# An antibody against the ARID domain of high mobility group B protein 10

The surface this antibody covers is mostly helical, with exposed hydrophobic side chains set among charged ones. It belongs to the ARID domain of *Arabidopsis thaliana* high mobility group B protein 10.

Target sequence: VRNSALFWEKLRAFLGLTSKTLKVPTVGGNTLDLHRLFIEVTSRGGIERVVKDRKWKEVIGAFSFPTTITSASFVLRKYYLKFLFQLEHVYY

Starting antibody Fv: VH: QVQLVQSGAEVKKPGASVKVSCKAFGYTSRNVLIHWVRQAPGQGLEWVGWIFPAIGWIKYAQKFQGRVTMTRDTSISTAYMELSRLRSDDTAVYYCARQDLSGEPSAMDVWGQGTMVTVSS VL: DIQMTQSPSSVSASVGDRVTIACRASQDIEGELNWYQQRPGKAPQLLIYAADNLQSGVPSRFSGSGSGTDFTLTINSLQPEDFATYYCQQDYDFEVTFGGGTKLEIK

Predicted structure:
Amino acid sequence: VRNSALFWEKLRAFLGLTSKTLKVPTVGGNTLDLHRLFIEVTSRGGIERVVKDRKWKEVIGAFSFPTTITSASFVLRKYYLKFLFQLEHVYY
Amino acid sequence: QVQLVQSGAEVKKPGASVKVSCKAFGYTSRNVLIHWVRQAPGQGLEWVGWIFPAIGWIKYAQKFQGRVTMTRDTSISTAYMELSRLRSDDTAVYYCARQDLSGEPSAMDVWGQGTMVTVSS
Amino acid sequence: DIQMTQSPSSVSASVGDRVTIACRASQDIEGELNWYQQRPGKAPQLLIYAADNLQSGVPSRFSGSGSGTDFTLTINSLQPEDFATYYCQQDYDFEVTFGGGTKLEIK
């Protein structure tokens, strides 16, 4: 789902938030781009493949996180599982 | 608040199959894995697999691939595990456990009471 | 598969003692390790998640630490209800594995 507007429409529908604001998480004080996260993970074969191939550092490299953030892969993995896991199965 | 209630004990002969149920009570999100974990008498915990009931996605431990089938019926909030071609070393207590991927903790925080499956000649 | 090795397999201790249980992963699992307590005849119960976070309702005498491959569960000032078997479990990849367990017995 490369189209940003379509991605957000699909995500809100999947999470049951059709008339409500999605509370997008923050990482290091910055809003996390869930669309970019979805693209970076799915372009590498999905979350199971990213984990098995140890590619979280590549995924993290697509974001401009402050160097003071520890455990960025843990945080992104948890947010992916929370918001994007079902979407991946259905639309990837 | 959330409870998992499993079907009752089973006694089976080698070569048979067993199907264990796990019914959820109380509110739970759709973003949940149901794990199956077994424990032979006097032994440790052994993961059998998980099912993602909302979309039917399944992962089996390699040891059980080909002998285990996990299913669900979302209309009654129930997950099932069927193990075929039973052997005496399949004798164990079989637990279901949920992991809420949207929650904290995202770990197996609710367990069923266990179902004893005994396989004997 | 990521293999989990617990040590010791059993330990004898007295009420009031401090006990430390180790868990080693065969591969780097970052902080994706959970600890479970199992009392005799009961289902396991989640104790600690993500290496060092106490589950709701768990007494503060329990603590977890570690990252990468080496993890530790510590119980300060053992109580009678703490004599149980403890399991670590990796939650890093989608093929879950448990440690072999550590049985904590009263001396």

All structures and effects described here are model predictions, untested by experiment. Numbering is sequential along each chain. Binder residues are labelled heavy or light, and all others belong to the target.

## The Arg77 and Phe85 patches

Round 1 puts tyrosine in place of heavy Phe52, which rests against Phe85 and Gln86. Tryptophan replaces light Glu32, paired with Arg77 and Lys78; glutamine replaces light Asp91, paired with Lys78; and serine replaces light Tyr92, which covers Val51 and Arg54. On the matter of these substitutions, predicted binding suffers, and the starting design remains the current lead. Heavy Tyr52 adds a hydrogen bond to Gln86, but the salt bridges vanish, as do the light tyrosine's side-chain contacts, a plausible source of the loss.

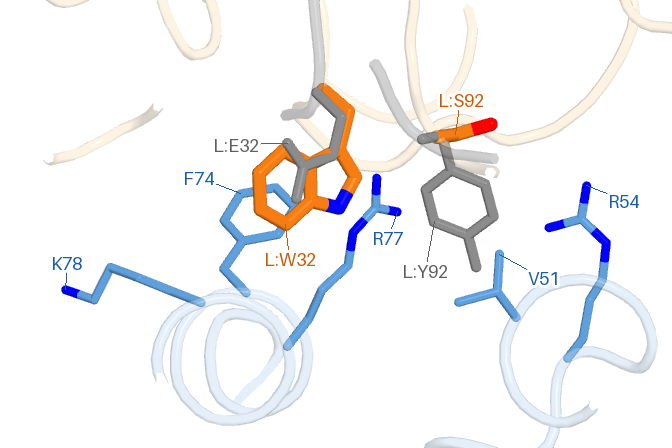
Light Trp32 and light Ser92 (orange) and their predecessors (gray) appear with target Val51, Arg54, Phe74 and Arg77 (blue). The close-ups each come from a single predicted structure, whose polar contacts are dashed; the text goes by what most predictions agree on, which may be fewer bonds.

Round 2 tries tyrosine in place of heavy Phe52 again, with lysine in place of heavy Trp57, which contacts Phe85 and His89, and aspartate in place of light Glu30, which hydrogen-bonds to Ser73. With these installed, the antibody is predicted to be a superior binder and becomes the current lead. Those contacts persist, heavy Lys57 pairs with Glu48, and heavy Ser102 hydrogen-bonds to the Lys82 backbone. Charge complementarity may help, though no substitution is isolated here.

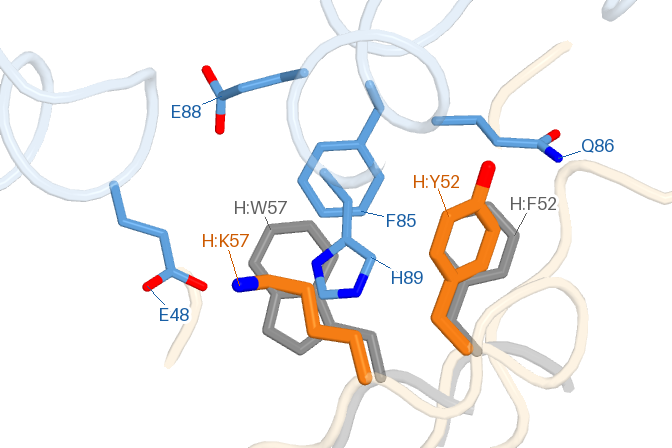
Heavy Lys57 and heavy Tyr52 appear with Glu48, Phe85, Gln86 and His89.

Round 3 puts threonine in place of heavy Tyr52, on Phe85 and Gln86; aspartate in place of heavy Ser102, bonded to Lys82; and asparagine in place of light Glu32, on Phe74 and Arg77. When it comes to this set, modelled binding stays about where it was, and the lead stands. Heavy Thr52 only grazes Phe85, heavy Asp102 pairs with Lys20, and light Asn32 hydrogen-bonds to Arg77. Gains may offset losses.

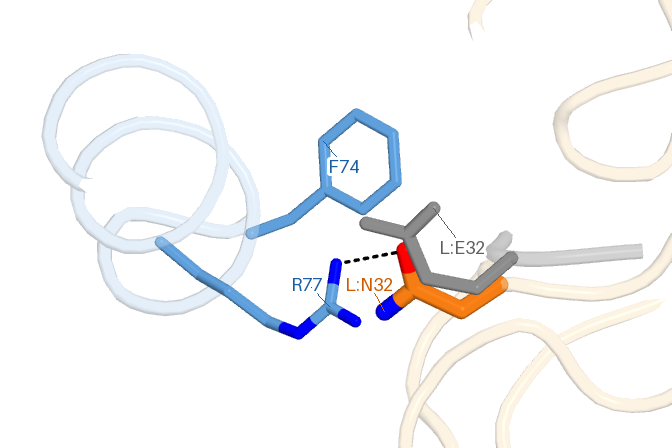
Light Asn32 is shown with Phe74 and Arg77.

## Glu48, Arg54 and His89

Round 4 puts aspartate in place of heavy Asn31, which hydrogen-bonds to the Leu81 and Lys82 backbone, and leucine in place of heavy Ile55, against His89. Tyrosines replace light Gln27 and light Asp28, both bonded to Arg54. On this combination, predicted binding suffers greatly. No reliable pose emerges, so disruption of those hydrogen bonds is only a possible cause.

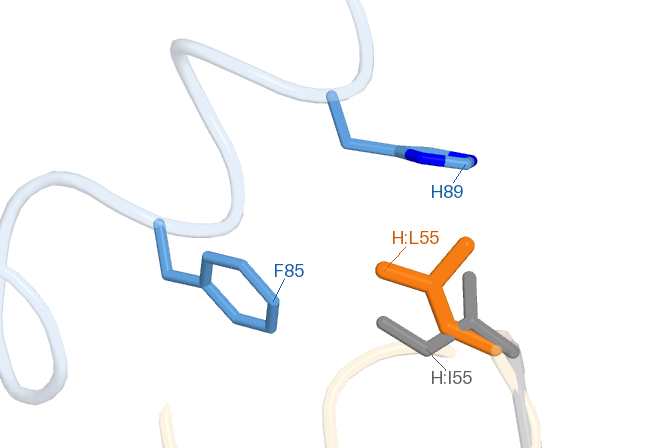
Heavy Leu55 appears with Phe85 and His89, with the old binder overlaid on the new pose.

Round 5 puts glutamine in place of heavy Ile55, on His89; asparagine in place of heavy Lys57, paired with Glu48; and methionine in place of light Gly31, which grazes Phe74. With these installed, the antibody is expected to be a far inferior binder. Its placement is uncertain, although removing a positive charge near Glu48 could contribute.

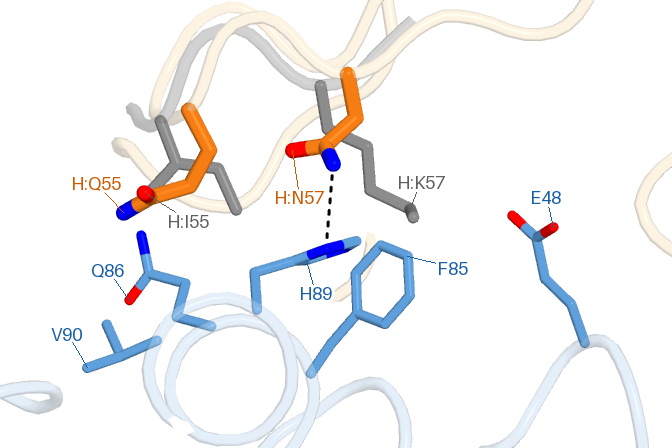
Heavy Asn57 and heavy Gln55 appear with Glu48, Phe85 and His89.

Round 6 puts leucine in place of heavy Lys57 and tyrosine in place of heavy Lys59, both partners of Glu48. Aspartate replaces heavy Ser102, bonded to Lys82, and glutamate replaces light Asp93, which brushes Val51. When it comes to this group, computed binding gets much worse. The model cannot settle on a pose, perhaps because neither lysine remains to complement Glu48.

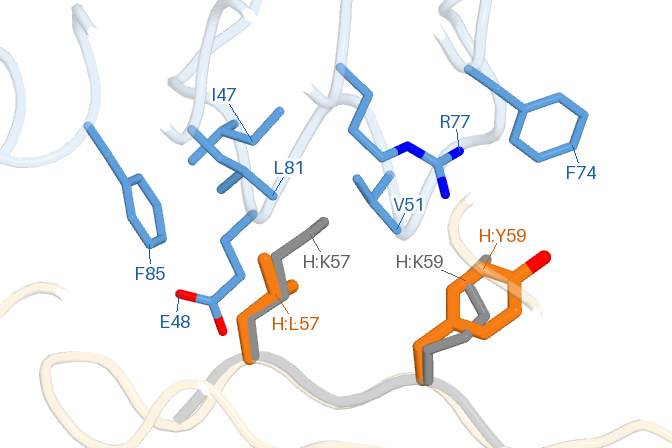
Heavy Leu57 and heavy Tyr59 appear with Glu48, Arg77 and Phe85, with the old binder overlaid.

Round 7 puts tyrosine in place of heavy Lys57 and asparagine in place of heavy Lys59, the same Glu48 partners, plus tryptophan in place of light Gln27, bonded to Arg54. On the matter of this trio, predicted binding suffers severely. There are no dependable contacts to inspect, but lost positive charge is again a suspect. The round 2 design remains the current lead.

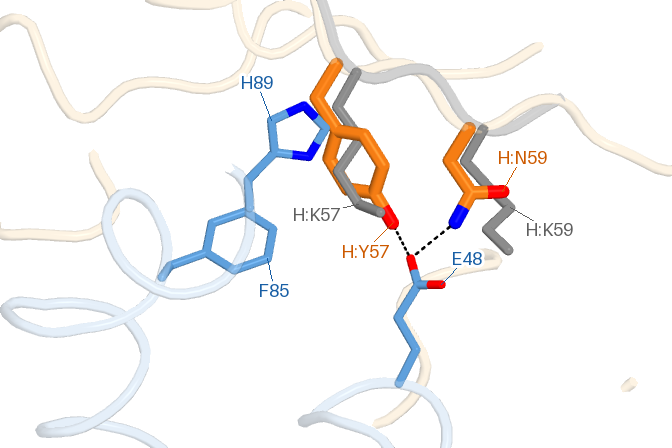
Heavy Tyr57 and heavy Asn59 are shown with Glu48, Phe85 and His89.

## The surface under the light-chain loops

Round 8 puts glutamate in place of heavy Ser102, tyrosine in place of light Asp28 and glutamine in place of light Asp30. The old residues hydrogen-bond to Lys82, Arg54 and Ser73, respectively. With these substitutions, the antibody is modelled as an inferior binder. Heavy Glu102 pairs with Lys20, light Tyr28 keeps the backbone bond to Arg54, and light Gln30 shifts to Ser71 and Phe74. Light Phe94 loses contact with Phe85, which may outweigh the gains.

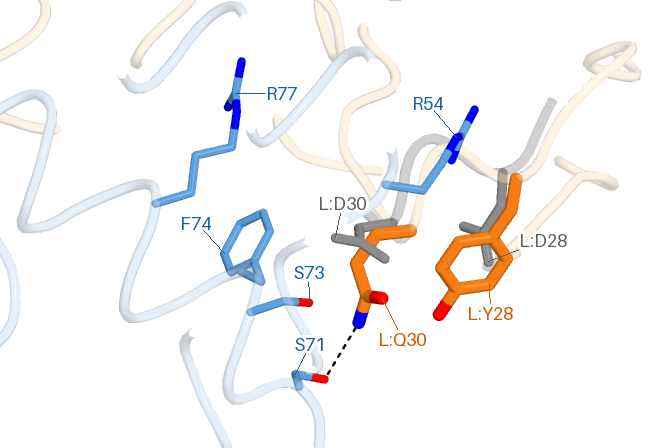
Light Gln30 and light Tyr28 appear with Arg54, Ser71, Ser73 and Phe74.

Round 9 puts glutamine in place of heavy Ile55, on His89; glutamate in place of light Gln27, bonded to Arg54; and asparagine in place of light Phe94, nestled among Ile47, Glu48, Leu81 and Phe85. When it comes to these changes, predicted binding gets far worse, with no trustworthy pose. A small polar amide probably suits this largely hydrophobic patch poorly, though the other substitutions may share the blame.

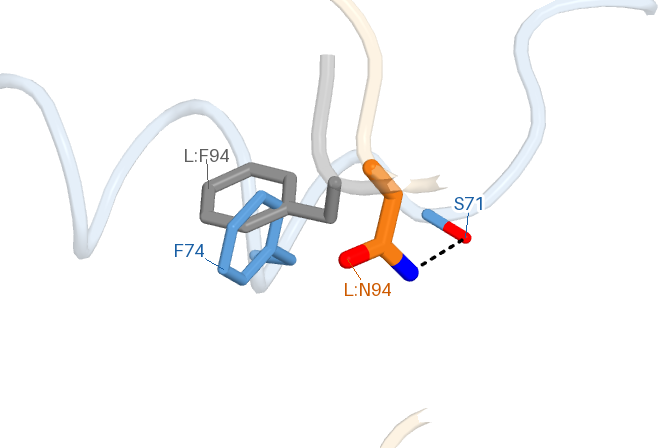
Light Asn94 appears with Ser71 and Phe74, with the old binder overlaid on the new pose.

Round 10 tests only tryptophan in place of light Asp30, the partner of Ser73. On this substitution, computed binding is essentially unaffected, and the lead is unchanged. The indole lies against Trp56, Ser73, Phe74 and Arg77, while the hydrogen bonds to Ser73 and from heavy Ser102 disappear. This site seems to accept bulk without rewarding it.

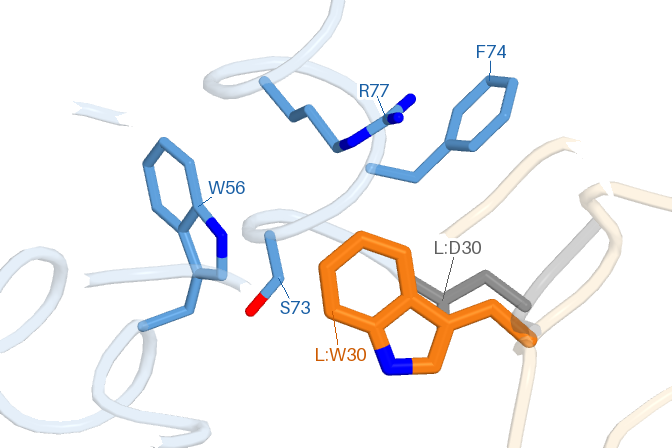
Light Trp30 is shown with Trp56, Ser73, Phe74 and Arg77.

Round 11 puts serine in place of heavy Ile55, on His89, and leucine in place of light Gly31, which grazes Phe74. Asparagine replaces light Glu32, paired with Arg77, and proline replaces light Val96, which has no lasting target contact. With these installed, the antibody is predicted to be a slightly superior binder and becomes the current lead. Light Leu31 presses against Phe74, light Asn32 hydrogen-bonds to Arg77, and heavy Ser55 scarcely reaches His89, which heavy Tyr52 now contacts. Better burial of Phe74 is a possible reason, untested on its own.

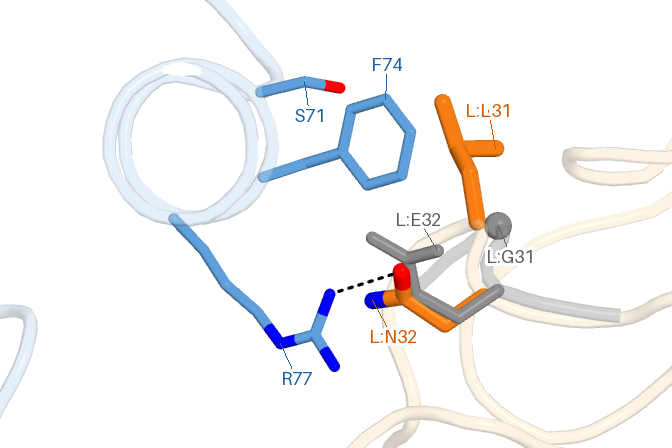
Light Asn32 and light Leu31 appear with Ser71, Phe74 and Arg77.

Round 12 puts serine in place of light Asp93, which only brushes Val51 and Arg77. When it comes to this substitution, modelled binding gets slightly better, and it joins the current lead. The serine makes the same faint contacts, so they do not explain the gain. Elsewhere, heavy Ser55 acquires a hydrogen bond to His89, suggesting a small adjustment of the pose.

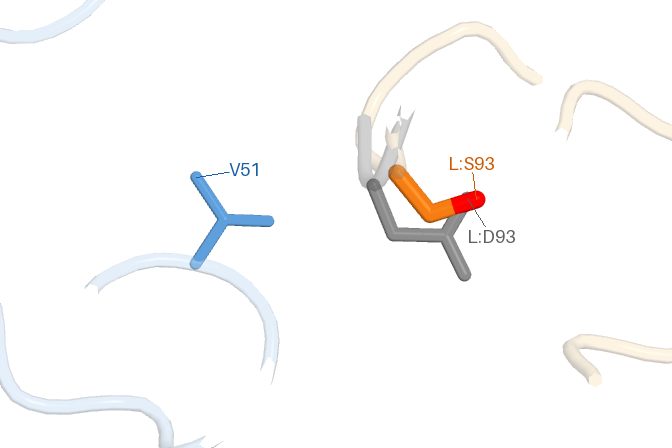
Light Ser93 is shown with Val51.

## Around Phe85

Round 13 restores phenylalanine in place of heavy Tyr52, which touches Phe85, Gln86 and His89. On the matter of this reversal, predicted binding is about the same, and the lead keeps tyrosine. Phenylalanine contacts the same residues, so the hydroxyl appears dispensable.

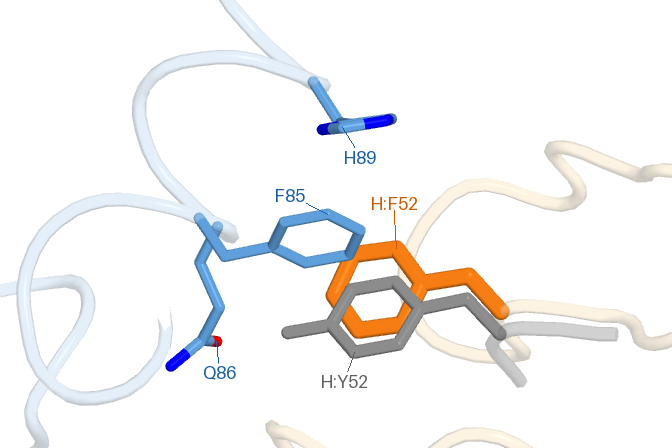
Heavy Phe52 appears with Phe85, Gln86 and His89.

Round 14 puts glutamine in place of heavy Arg30, which grazes Gln86, and glutamate in place of heavy Leu101, on Phe85. Asparagine replaces light Leu31, on Phe74, and histidine replaces light Phe94, among Ile47, Glu48, Val51, Leu81 and Phe85. With these installed, the antibody is expected to be a much inferior binder. The pose is unresolved, but burying polar groups against hydrophobic surfaces is a likely cost.

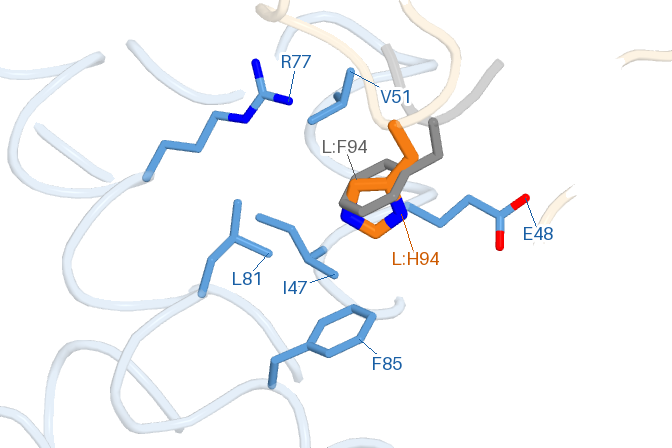
Light His94 appears with Ile47, Val51, Leu81 and Phe85.

Round 15 puts serine in place of heavy Tyr52, tryptophan in place of heavy Leu101 and histidine in place of light Phe94. All the old residues touch Phe85. When it comes to this combination, computed binding gets far worse, and no credible pose forms. The fit around Phe85 is probably disrupted, though the individual effects cannot be separated.

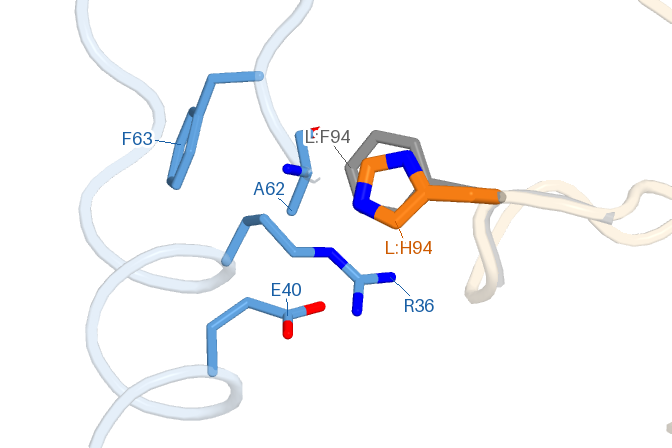
Light His94 appears with Arg36, Glu40, Ala62 and Phe63, with the old binder overlaid on the new pose.

## The whole interface

The best design is the round 12 lead. It carries heavy Tyr52, Ser55 and Lys57, and light Asp30, Leu31, Asn32, Ser93 and Pro96. It is predicted to bind far better than the start, with moderate confidence in the modelled interface.

Final sequence: VH: QVQLVQSGAEVKKPGASVKVSCKAFGYTSRNVLIHWVRQAPGQGLEWVGWIYPASGKIKYAQKFQGRVTMTRDTSISTAYMELSRLRSDDTAVYYCARQDLSGEPSAMDVWGQGTMVTVSS VL: DIQMTQSPSSVSASVGDRVTIACRASQDIDLNLNWYQQRPGKAPQLLIYAADNLQSGVPSRFSGSGSGTDFTLTINSLQPEDFATYYCQQDYSFEPTFGGGTKLEIK

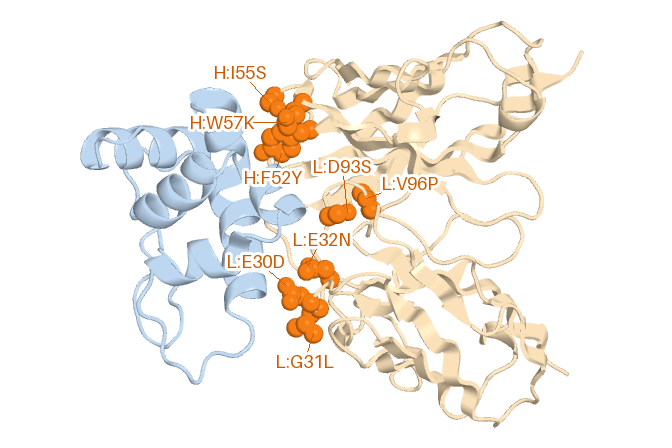
The final complex shows the target in pale blue, the binder in pale orange and the substituted side chains as orange spheres.

The predictions favor hydrophobic cover for Phe85: a ring at heavy 52, leucine at heavy 101 and phenylalanine at light 94, which also reaches Ile47, Val51 and Leu81. They favor lysines at heavy 57 and 59 near Glu48, although only heavy Lys59 pairs with it in the final model. Phe74 is served by leucine at light 31, and Val51 and Arg54 by tyrosine at light 92. Polar side chains supply the surrounding hydrogen bonds: heavy Asn31 and heavy Ser102 to the target backbone, heavy Ser55 to His89, light Gln27 to Arg54, and light Asn32 to Arg77. Serine is slightly preferred to aspartate at light 93, while extra bulk at light 30 brings no clear gain.

The predictions argue against polar residues at light 94, removing the lysines near Glu48 and replacing light Gln27, though each warning rests on substitutions made in combination.